Researcher: The target is a DoxX family protein from Mycobacteriaceae.

Target sequence: MADRDSDKDSKVLKLSGLLLAATGLSHLAAPTFWEPLVSGVFPDNTRNHVYVNGGIETALGVGLAARRTRKFAVVGLLAYTAYLVATAVRSRST

Starting antibody Fv: VH: QVQLVQSGAEVKKPGASVKVSCKASGYTSTYDTIHWVRQAPGQGLEWMGYILPFFGIIKYNEKFRGKATMTSDTSASTAYMELSSLRSDDTAVYYCARDTYFPYFGIYWGQGTTVTVSS VL: DIVMTQSPSTLSASVGDRVTITCKASQDVDGYHAWYQQKPGKAPKLLISDISGRESGVPSRFSGSGSGTEFTLTISSLQPDDFATYFCQQFYDAKWTFGQGTKLEIK

Here is the predicted structure of the unmutated complex.
Amino acid sequence: MADRDSDKDSKVLKLSGLLLAATGLSHLAAPTFWEPLVSGVFPDNTRNHVYVNGGIETALGVGLAARRTRKFAVVGLLAYTAYLVATAVRSRST
Amino acid sequence: QVQLVQSGAEVKKPGASVKVSCKASGYTSTYDTIHWVRQAPGQGLEWMGYILPFFGIIKYNEKFRGKATMTSDTSASTAYMELSSLRSDDTAVYYCARDTYFPYFGIYWGQGTTVTVSS
Amino acid sequence: DIVMTQSPSTLSASVGDRVTITCKASQDVDGYHAWYQQKPGKAPKLLISDISGRESGVPSRFSGSGSGTEFTLTISSLQPDDFATYFCQQFYDAKWTFGQGTKLEIK
């Protein structure tokens, strides 16, 4: 029971990591698609932020997909999310 | 492949409004950014704004804020632009253009809709 | 906003001539640049995208080149059908901007 639930959770996290990595790579392949969304958080120098966010998401996705790096990737994802939220709030205040 | 068909020419009096449509055929996508561009007689191309339905984002050129209203019906693959309180200097050809990402990359233009405002 | 500046505004040339139209962007547009041909009463026709990528059905005499902030459209041997107005465009920013146009006239 516990081992089966742990394997199921690991497979879910691997798939989630691969999807996040694919999302990150799409920022590099089609940056003009992401730019309207990203400009709401980063209105200045938006294109570079699309590329940087894409790279971060790719790295976090790969890290989440691998068991050895998963714990670090989870912490990184929480920090990244907090950063994006804080930046979005600051952008709206100006 | 991708064809954008716009609604027909319109003749309007000052103070009226007009709604121009732009329908994509040959494929459907919710990922396109739909731009509107105008060209006054003998003038260049002037960007009016875009709508990106996938993210629910609409952006207007400041010049047209309050004049133009962009909407979309993604189930019909159709974008709309309404111009209100028409004046003679709104006489122009209005183009839609799609920046497409999947399955076709590229920029595709409609044939244009001529709007004539005269008293 | 990214300003696109074309030169010349008008160009007179004869059939068979080689012509070059230039477009300068106020900032690097990372190759997100296009050229259009427009004839009176017609919609703009996309000729070149991504600096040098010729669109399907565009004759090989049309070529695009450039990098960073400067771009050129070259017509190697001008044909009667090529007398038109030409526009450059950046689509790096979702707020599209266009050059003011270059009218190519018969000499």
């Amino acid at each position: 029971m516990a081992d089966r639930d742990s394997d199921k959770d690991s497979k879910v996290l691997k798939l989630s990591g691969l999807l996040l990595a694919a999302t990150g790579l799409s920022h590099l392949a089609a940056p003009t698609f992401w730019e309207p969304l990203v400009s709401g958080v980063f209105p200045d120098n938006t294109r570079n932020h699309v590329y940087v966010n894409g790279g971060i998401e790719t790295a976090l996705g790969v890290g989440l997909a691998a068991r050895r790096t998963r714990k670090f990737a989870v912490v990184g994802l929480l920090a990244y999310t907090a950063y994006l939220v804080a930046t979005a709030v600051r952008s709206r205040s100006t | 492949q991708v064809q954008l068909v716009q609604s027909g020419a319109e003749v309007k009096k000052p103070g009226a409004s007009v709604k121009v449509s732009c329908k994509a055929s040959g494929y459907t996508s919710t990922y396109d950014t739909i731009h509107w561009v105008r060209q006054a007689p003998g003038q260049g191309l002037e960007w009016m704004g875009y709508i990106l339905p996938f993210f629910g984002i609409i952006k207007y050129n400041e010049k047209f804020r309050g004049k133009a209203t962009m909407t979309s019906d993604t189930s019909a693959s159709t974008a709309y632009m309404e111009l209100s309180s028409l004046r003679s200097d709104d006489t122009a050809v209005y183009y839609c253009a799609r920046d497409t990402y999947f399955p076709y990359f590229g920029i595709y233009w409609g044939q244009g809709t001529t709007v004539t405002v005269s008293s | 906003d990214i300003v696109m500046t074309q030169s010349p505004s008008t160009l007179s040339a004869s059939v068979g001539d080689r012509v070059t139209i230039t477009c300068k962007a106020s900032q690097d547009v990372d190759g997100y640049h296009a050229w259009y041909q427009q004839k009176p009463g017609k919609a703009p026709k996309l000729l070149i995208s991504d600096i040098s990528g010729r669109e399907s059905g565009v004759p090989s005499r049309f070529s695009g080149s450039g990098s960073g902030t400067e771009f050129t459209l070259t017509i190697s041997s001008l044909q009667p059908d090529d007398f038109a107005t030409y526009f450059c465009q950046q689509f790096y920013d979702a707020k599209w901007t266009f050059g003011q146009g270059t009218k190519l006239e018969i000499k």

Modeller: The structures and binding effects here, however plausible, are computed rather than measured.

Researcher: Numbering each chain sequentially, the first variant has VH Y to F at position 31, F to Y at 55 and Y to E at 104, plus VL Y to T at 32. VH Y31 touches target F33, VH F55 touches F33, W34 and L37, VH Y104 has no lasting contact, and VL Y32 meets target T32. Before I order these mutations, do they hurt binding?

Modeller: No, they are predicted to help, and this becomes the running best. The pose shifts: VH Y55 keeps only L37, VH F31 and E104 have no stable partner, and VL T32 grazes target T32 and R47. Other VH contacts move away from F33, mostly toward P36 and L37. No single mutation can take the credit.

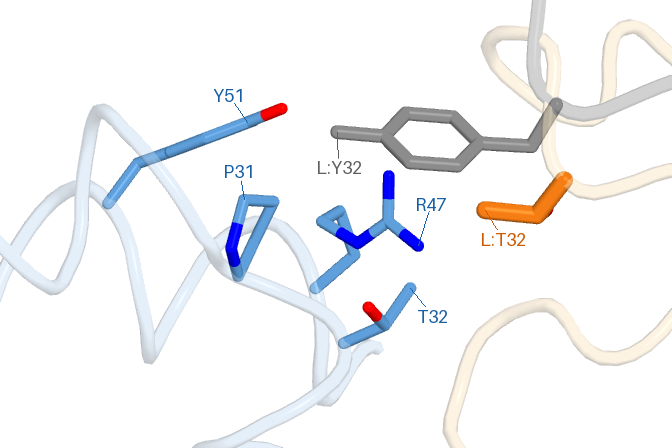
VL Y to T at position 32, with the old side chain gray, the new one orange, and target P31, T32, R47 and Y51 blue. Here and below, any dashes link polar atoms that lie close in one sampled model; some don't hold up in repeat predictions, and the text doesn't count them.

Researcher: Next come VH Y to V at position 50, Y to L at 55 and K to Y at 59, with VL D to N at 93. VH Y50 hydrogen-bonds to target P36, VH Y55 touches L37, VH K59 bonds to S39 and P43, and VL D93 to E35, T46 and R47. Do they disrupt association?

Modeller: Yes, predicted association is severely disrupted. No reliable pose emerges, so disturbed hydrogen bonding is only a possible cause.

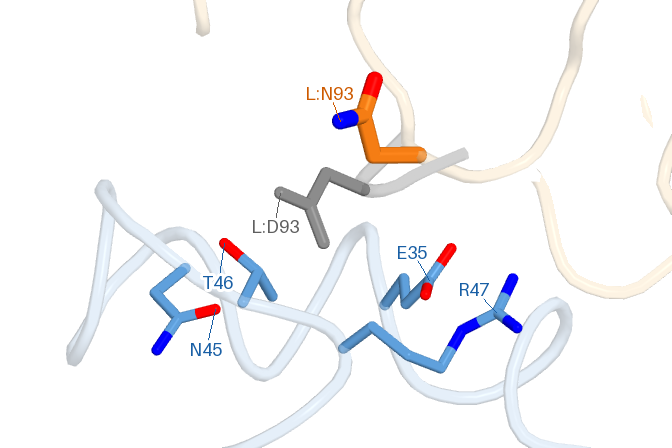
VL D to N at position 93, laid onto the earlier pose, with target E35, N45, T46 and R47.

Researcher: Take VH T to V at position 33, with VL D to Y at 30, Y to E at 92 and D to I at 93. VH T33 touches target P36. In VL, D30 forms a salt bridge with target R47 and bonds to Y51, while Y92 lies against R47 and D93 bonds to its backbone. Is binding preserved, improved or reduced?

Modeller: Greatly reduced in the prediction, with no dependable placement. The VL mutations all alter partners of R47, which may be why.

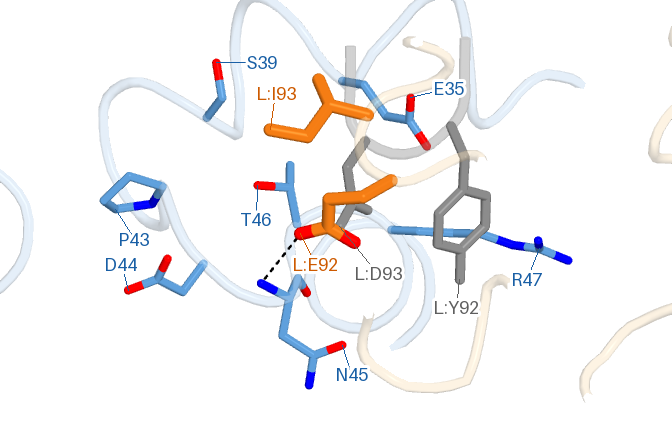
VL D to I at position 93 and Y to E at 92, with target residues including E35, T46 and R47.

Researcher: VH Y101 touches target T32 and F33 and bonds to the T32 backbone. Before I order Y to N at position 101, does it hurt?

Modeller: No, it is predicted to be essentially neutral, and the running best stays. N101 keeps F33 but loses T32, suggesting that contact is dispensable here.

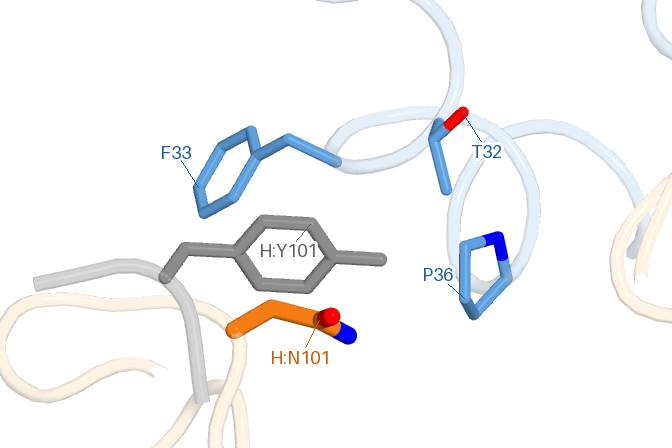
VH Y to N at position 101, with target T32, F33 and P36.

Researcher: Consider VH Y to F at position 55 and I to E at 57, with VL T to M at 32 and F to W at 91. Both VH residues touch target L37, I57 also meets G40, and both VL residues sit by target T32. Is association disrupted?

Modeller: Yes, badly, as modelled, and the pose is unresolved. A charge beside hydrophobic L37 could be responsible, as could crowding around target T32.

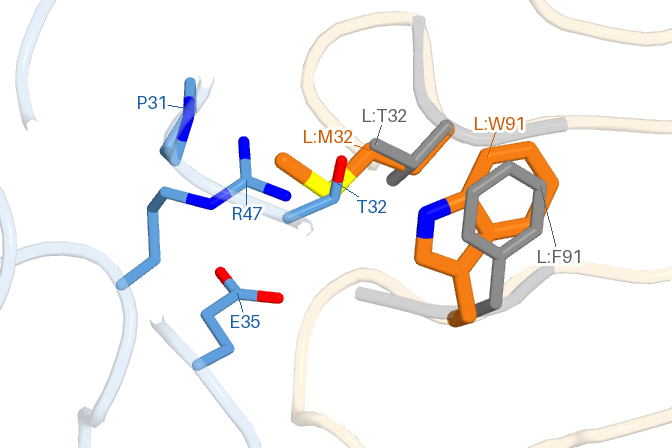
VL T to M at position 32 and F to W at 91, laid onto the earlier pose, with target P31, T32, E35 and R47.

Researcher: VL D93 bonds to the backbone of target T46 and R47, and through its own backbone to E35, whose like charge is close. How does binding fare after D to Q at position 93 alone?

Modeller: Predicted binding falls sharply, leaving no trustworthy pose. Removing the repulsion apparently cannot make up for losing a short carboxylate suited to accepting backbone hydrogen bonds.

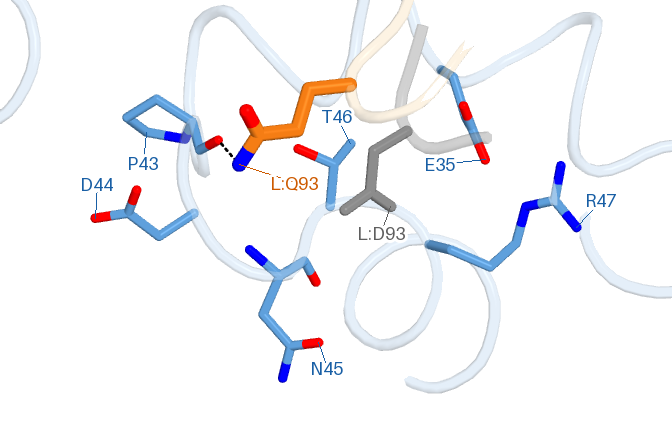
VL D to Q at position 93, with target residues including E35, T46 and R47.

Researcher: VH G106 has no regular contact with the target. Before G to S at position 106 goes on the order sheet, does it hurt?

Modeller: No, it actually improves predicted binding and joins the running best. Serine makes no lasting contact either, so contacts don't explain the gain. It might steady the loop, being less flexible than glycine.

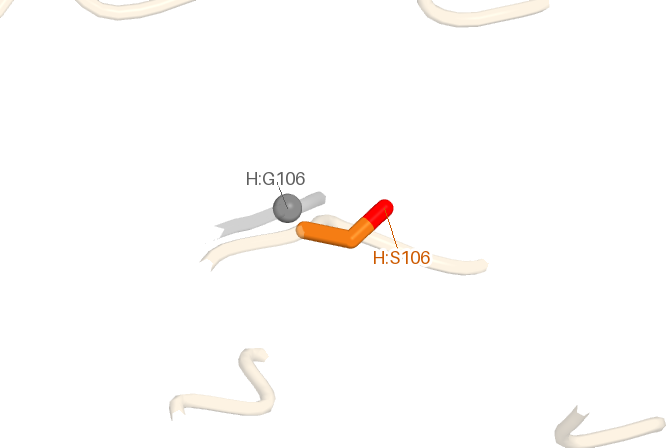
VH G to S at position 106, with no target residue close enough to draw.

Researcher: VL A94 rests against target E35 and P36, its backbone bonded to E35. Does A to H at position 94 disrupt association?

Modeller: Yes, the predicted disruption is large. Histidine adds a bond to E35 and touches target T32 and P36, but VH Y50 loses its bond to P36, VH K59 its bond to S39, and VH L52 its contact with L37. The larger ring may displace the target.

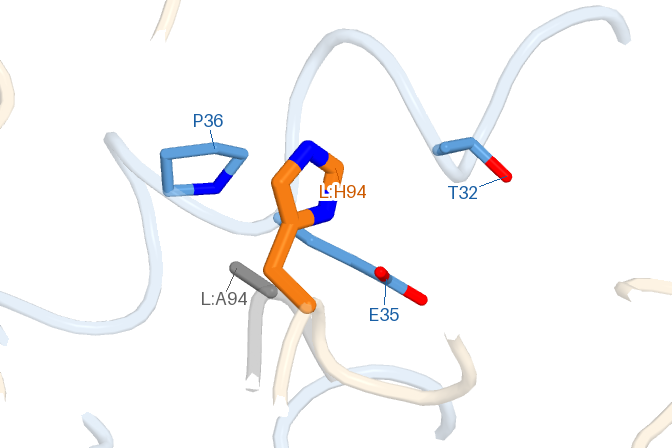
VL A to H at position 94, with target T32, E35 and P36.

Researcher: Now VH S to F at position 29, F to Y at 54 and I to T at 58, with VL T to Y at 32. Only VL T32 reaches the target, brushing its T32 and R47. Is binding preserved, improved or reduced?

Modeller: Much reduced, by prediction. The new VH residues stay out of contact, and VL Y32 presses against target P31 and T32. VH I57 loses L37 and G40, and VH F31 loses the F33 contact it has in the running best. This variant alone cannot identify the cause.

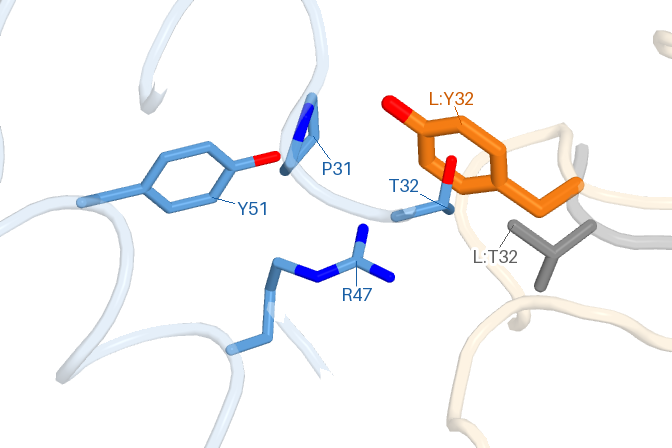
VL T to Y at position 32, with target P31, T32, R47 and Y51.

Researcher: Before I order VH F to Y at position 54 by itself, where there is no consistent contact, does it hurt?

Modeller: No, it is computed to be about neutral and is not kept. Tyrosine also stays off the target, so its hydroxyl probably has little to do.

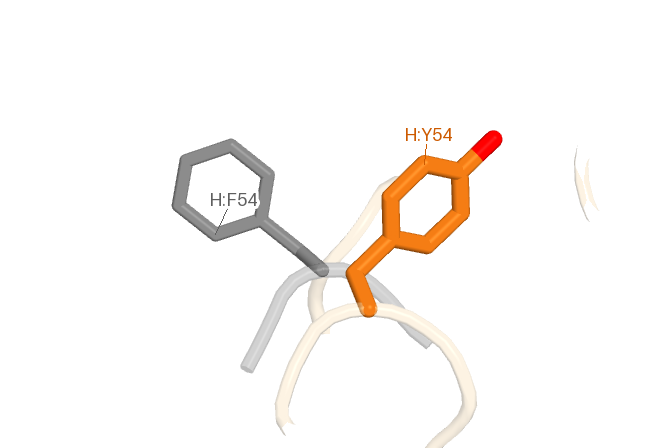
VH F to Y at position 54, with no target residue near enough to show.

Researcher: And does VL T to Y at position 32 alone, replacing that light touch on target T32 and R47, disrupt association?

Modeller: Yes, modelled association suffers greatly. Tyrosine meets target P31 and T32 and new hydrogen bonds appear elsewhere, but VH K59 loses S39 and P43, and VH I57 loses G40. Its bulk seems to tip the target away. That could account for the earlier loss with this tyrosine, and suggests threonine helped the first variant.

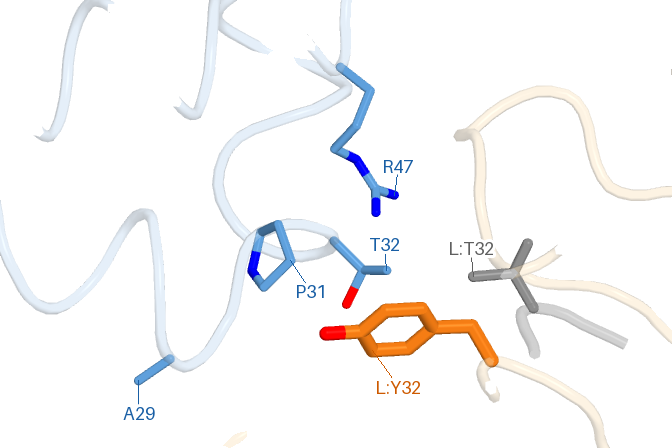
VL T to Y at position 32, with target A29, P31, T32 and R47.

Researcher: VL Y92 lies against target R47. Is binding preserved, improved or reduced following Y to D at position 92?

Modeller: Predicted binding is heavily reduced, with no settled pose. An acid might seem a natural partner for arginine, but the ring's broad surface probably matters more.

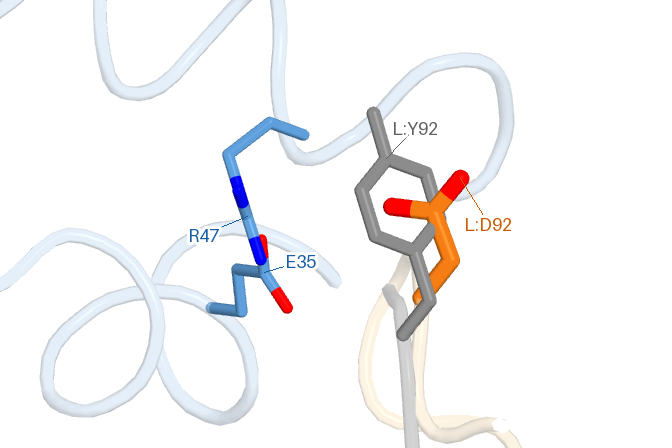
VL Y to D at position 92, with target E35 and R47.

Researcher: VH Y to F at position 101 removes the hydroxyl from the ring touching target T32 and F33. Before I order it, does binding suffer?

Modeller: No, the prediction is essentially unchanged, and tyrosine stays. Phenylalanine touches both residues without the bond to the T32 backbone, so that bond seems to add little.

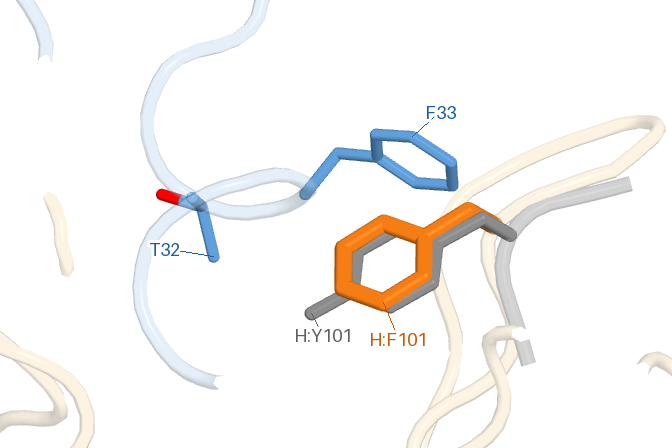
VH Y to F at position 101, with target T32 and F33.

Researcher: Next are VH K to I at position 59 and F to L at 102, with VL F to G at 91 and A to K at 94. VH K59 bonds to target S39 and P43, VH F102 touches F33, VL F91 meets target T32, and VL A94 meets E35 and P36. Do they disrupt association?

Modeller: Yes, severely in the prediction, and no credible pose remains. Lost hydrogen bonds, lost aromatic surface and bulk at VL 94 could each contribute.

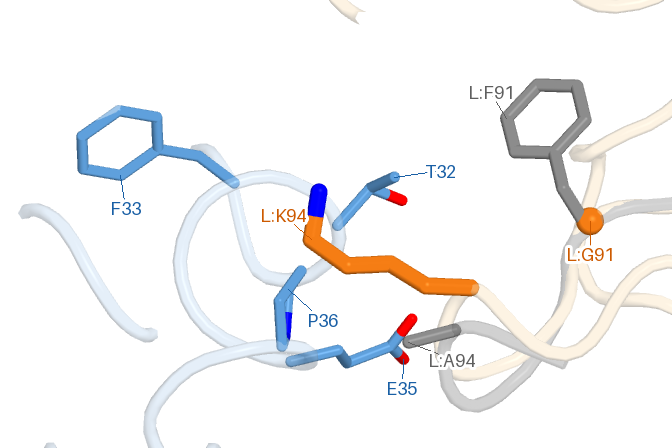
VL A to K at position 94 and F to G at 91, laid onto the earlier pose, with target T32, F33, E35 and P36.

Researcher: VL I51 has no persistent target contact. Is binding preserved, improved or reduced after I to L at position 51?

Modeller: Improved, as modelled, and it enters the running best. Leucine reaches target T32, and VL T32 gains a hydrogen bond to R47. Branching farther from the backbone may let a side chain of the same size fit better.

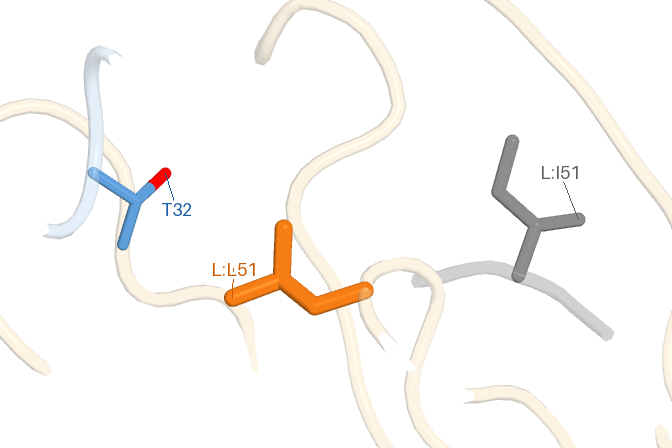
VL I to L at position 51, with the old binder laid onto the new pose beside target T32.

Researcher: VH T30 has no regular partner on the target. Before I order T to I at position 30, does it hurt?

Modeller: No, expected binding is about the same, and the running best stands. Isoleucine finds no partner either, which probably explains the indifference.

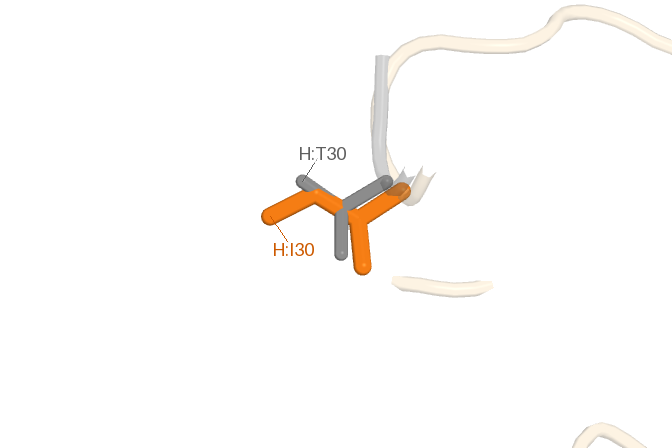
VH T to I at position 30, with no target residue within drawing range.

Researcher: Does VH Y to V at position 101, replacing the ring against target T32 and F33, disrupt association?

Modeller: Yes, predicted association weakens. Valine keeps only F33, but so does the neutral asparagine, so contacts alone don't explain it. Valine's branching near the backbone may suit this loop poorly.

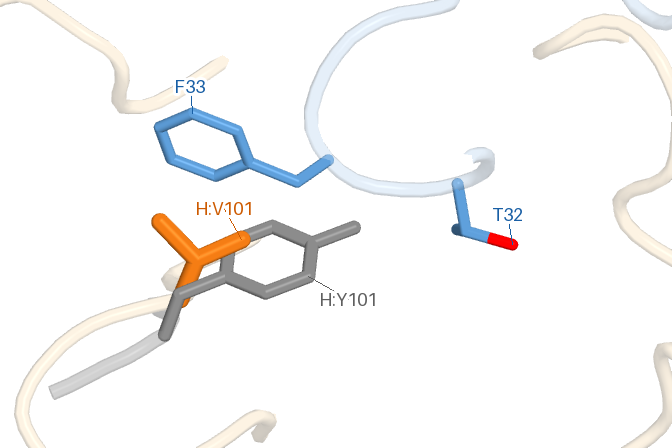
VH Y to V at position 101, with target T32 and F33.

Researcher: Take VH Y to F at position 55, I to G at 57 and Y to F at 101, with VL A to G at 94. In that order, the old residues touch target L37; L37 and G40; T32 and F33; and E35 and P36. Is binding preserved, improved or reduced?

Modeller: Strongly reduced, by prediction. Both phenylalanines keep their ring contacts, but VH G57 loses the target and VL G94 retains only its backbone bond to E35. The glycines are the likeliest causes, though neither is isolated.

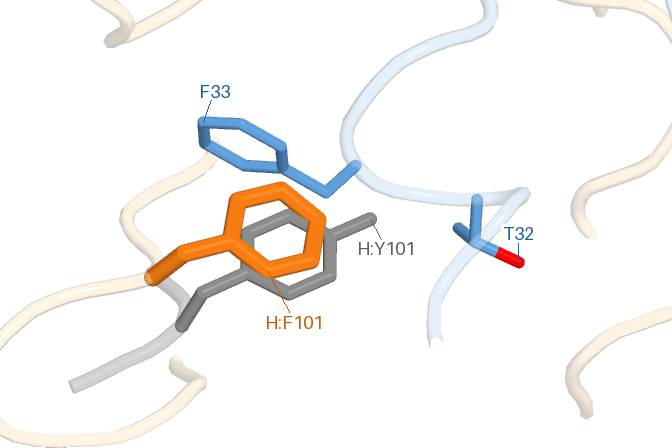
VH Y to F at position 101, with target T32 and F33.

Researcher: Which design is best overall?

Modeller: The one combining the first variant's mutations with VH G to S at position 106 and VL I to L at 51. It is predicted to bind far better than the start, with moderate confidence in its interface.

Its sequence is: VH: QVQLVQSGAEVKKPGASVKVSCKASGYTSTFDTIHWVRQAPGQGLEWMGYILPFYGIIKYNEKFRGKATMTSDTSASTAYMELSSLRSDDTAVYYCARDTYFPEFSIYWGQGTTVTVSS VL: DIVMTQSPSTLSASVGDRVTITCKASQDVDGTHAWYQQKPGKAPKLLISDLSGRESGVPSRFSGSGSGTEFTLTISSLQPDDFATYFCQQFYDAKWTFGQGTKLEIK

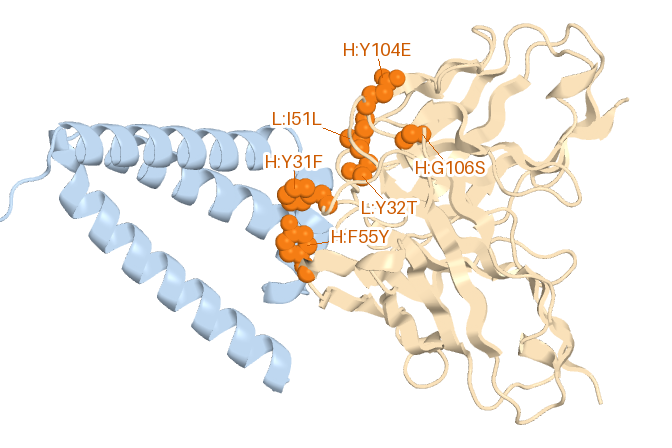
The final complex, with the target pale blue, the binder pale orange and side chains that differ from the start as orange spheres.

Researcher: What does this target want from a binder?

Modeller: The predictions favor mostly aromatic and aliphatic cover for the helical patch of target T32, F33, P36 and L37. VH F31, Y101 and F102 surround F33, VH T33, Y50, L52, Y55 and I57 cover P36 and L37, and VL L51 and F91 meet target T32.

At the polar edge, they favor aspartate at VL 93 for the backbone of target T46 and R47, and tyrosine at VL 92 against R47. The VL D30 salt bridge and the VH K59 hydrogen bonds complete that edge, though neither residue is mutated alone. Small side chains suit VL 32 and 94, namely threonine and alanine, and serine is favored at VH 106 without touching the target. VH 101 accepts phenylalanine or asparagine.

They argue against tyrosine at VL 32, aspartate at VL 92, glutamine at VL 93, histidine at VL 94 and valine at VH 101. Be especially wary of a larger side chain that gains contacts locally while costing those across the interface.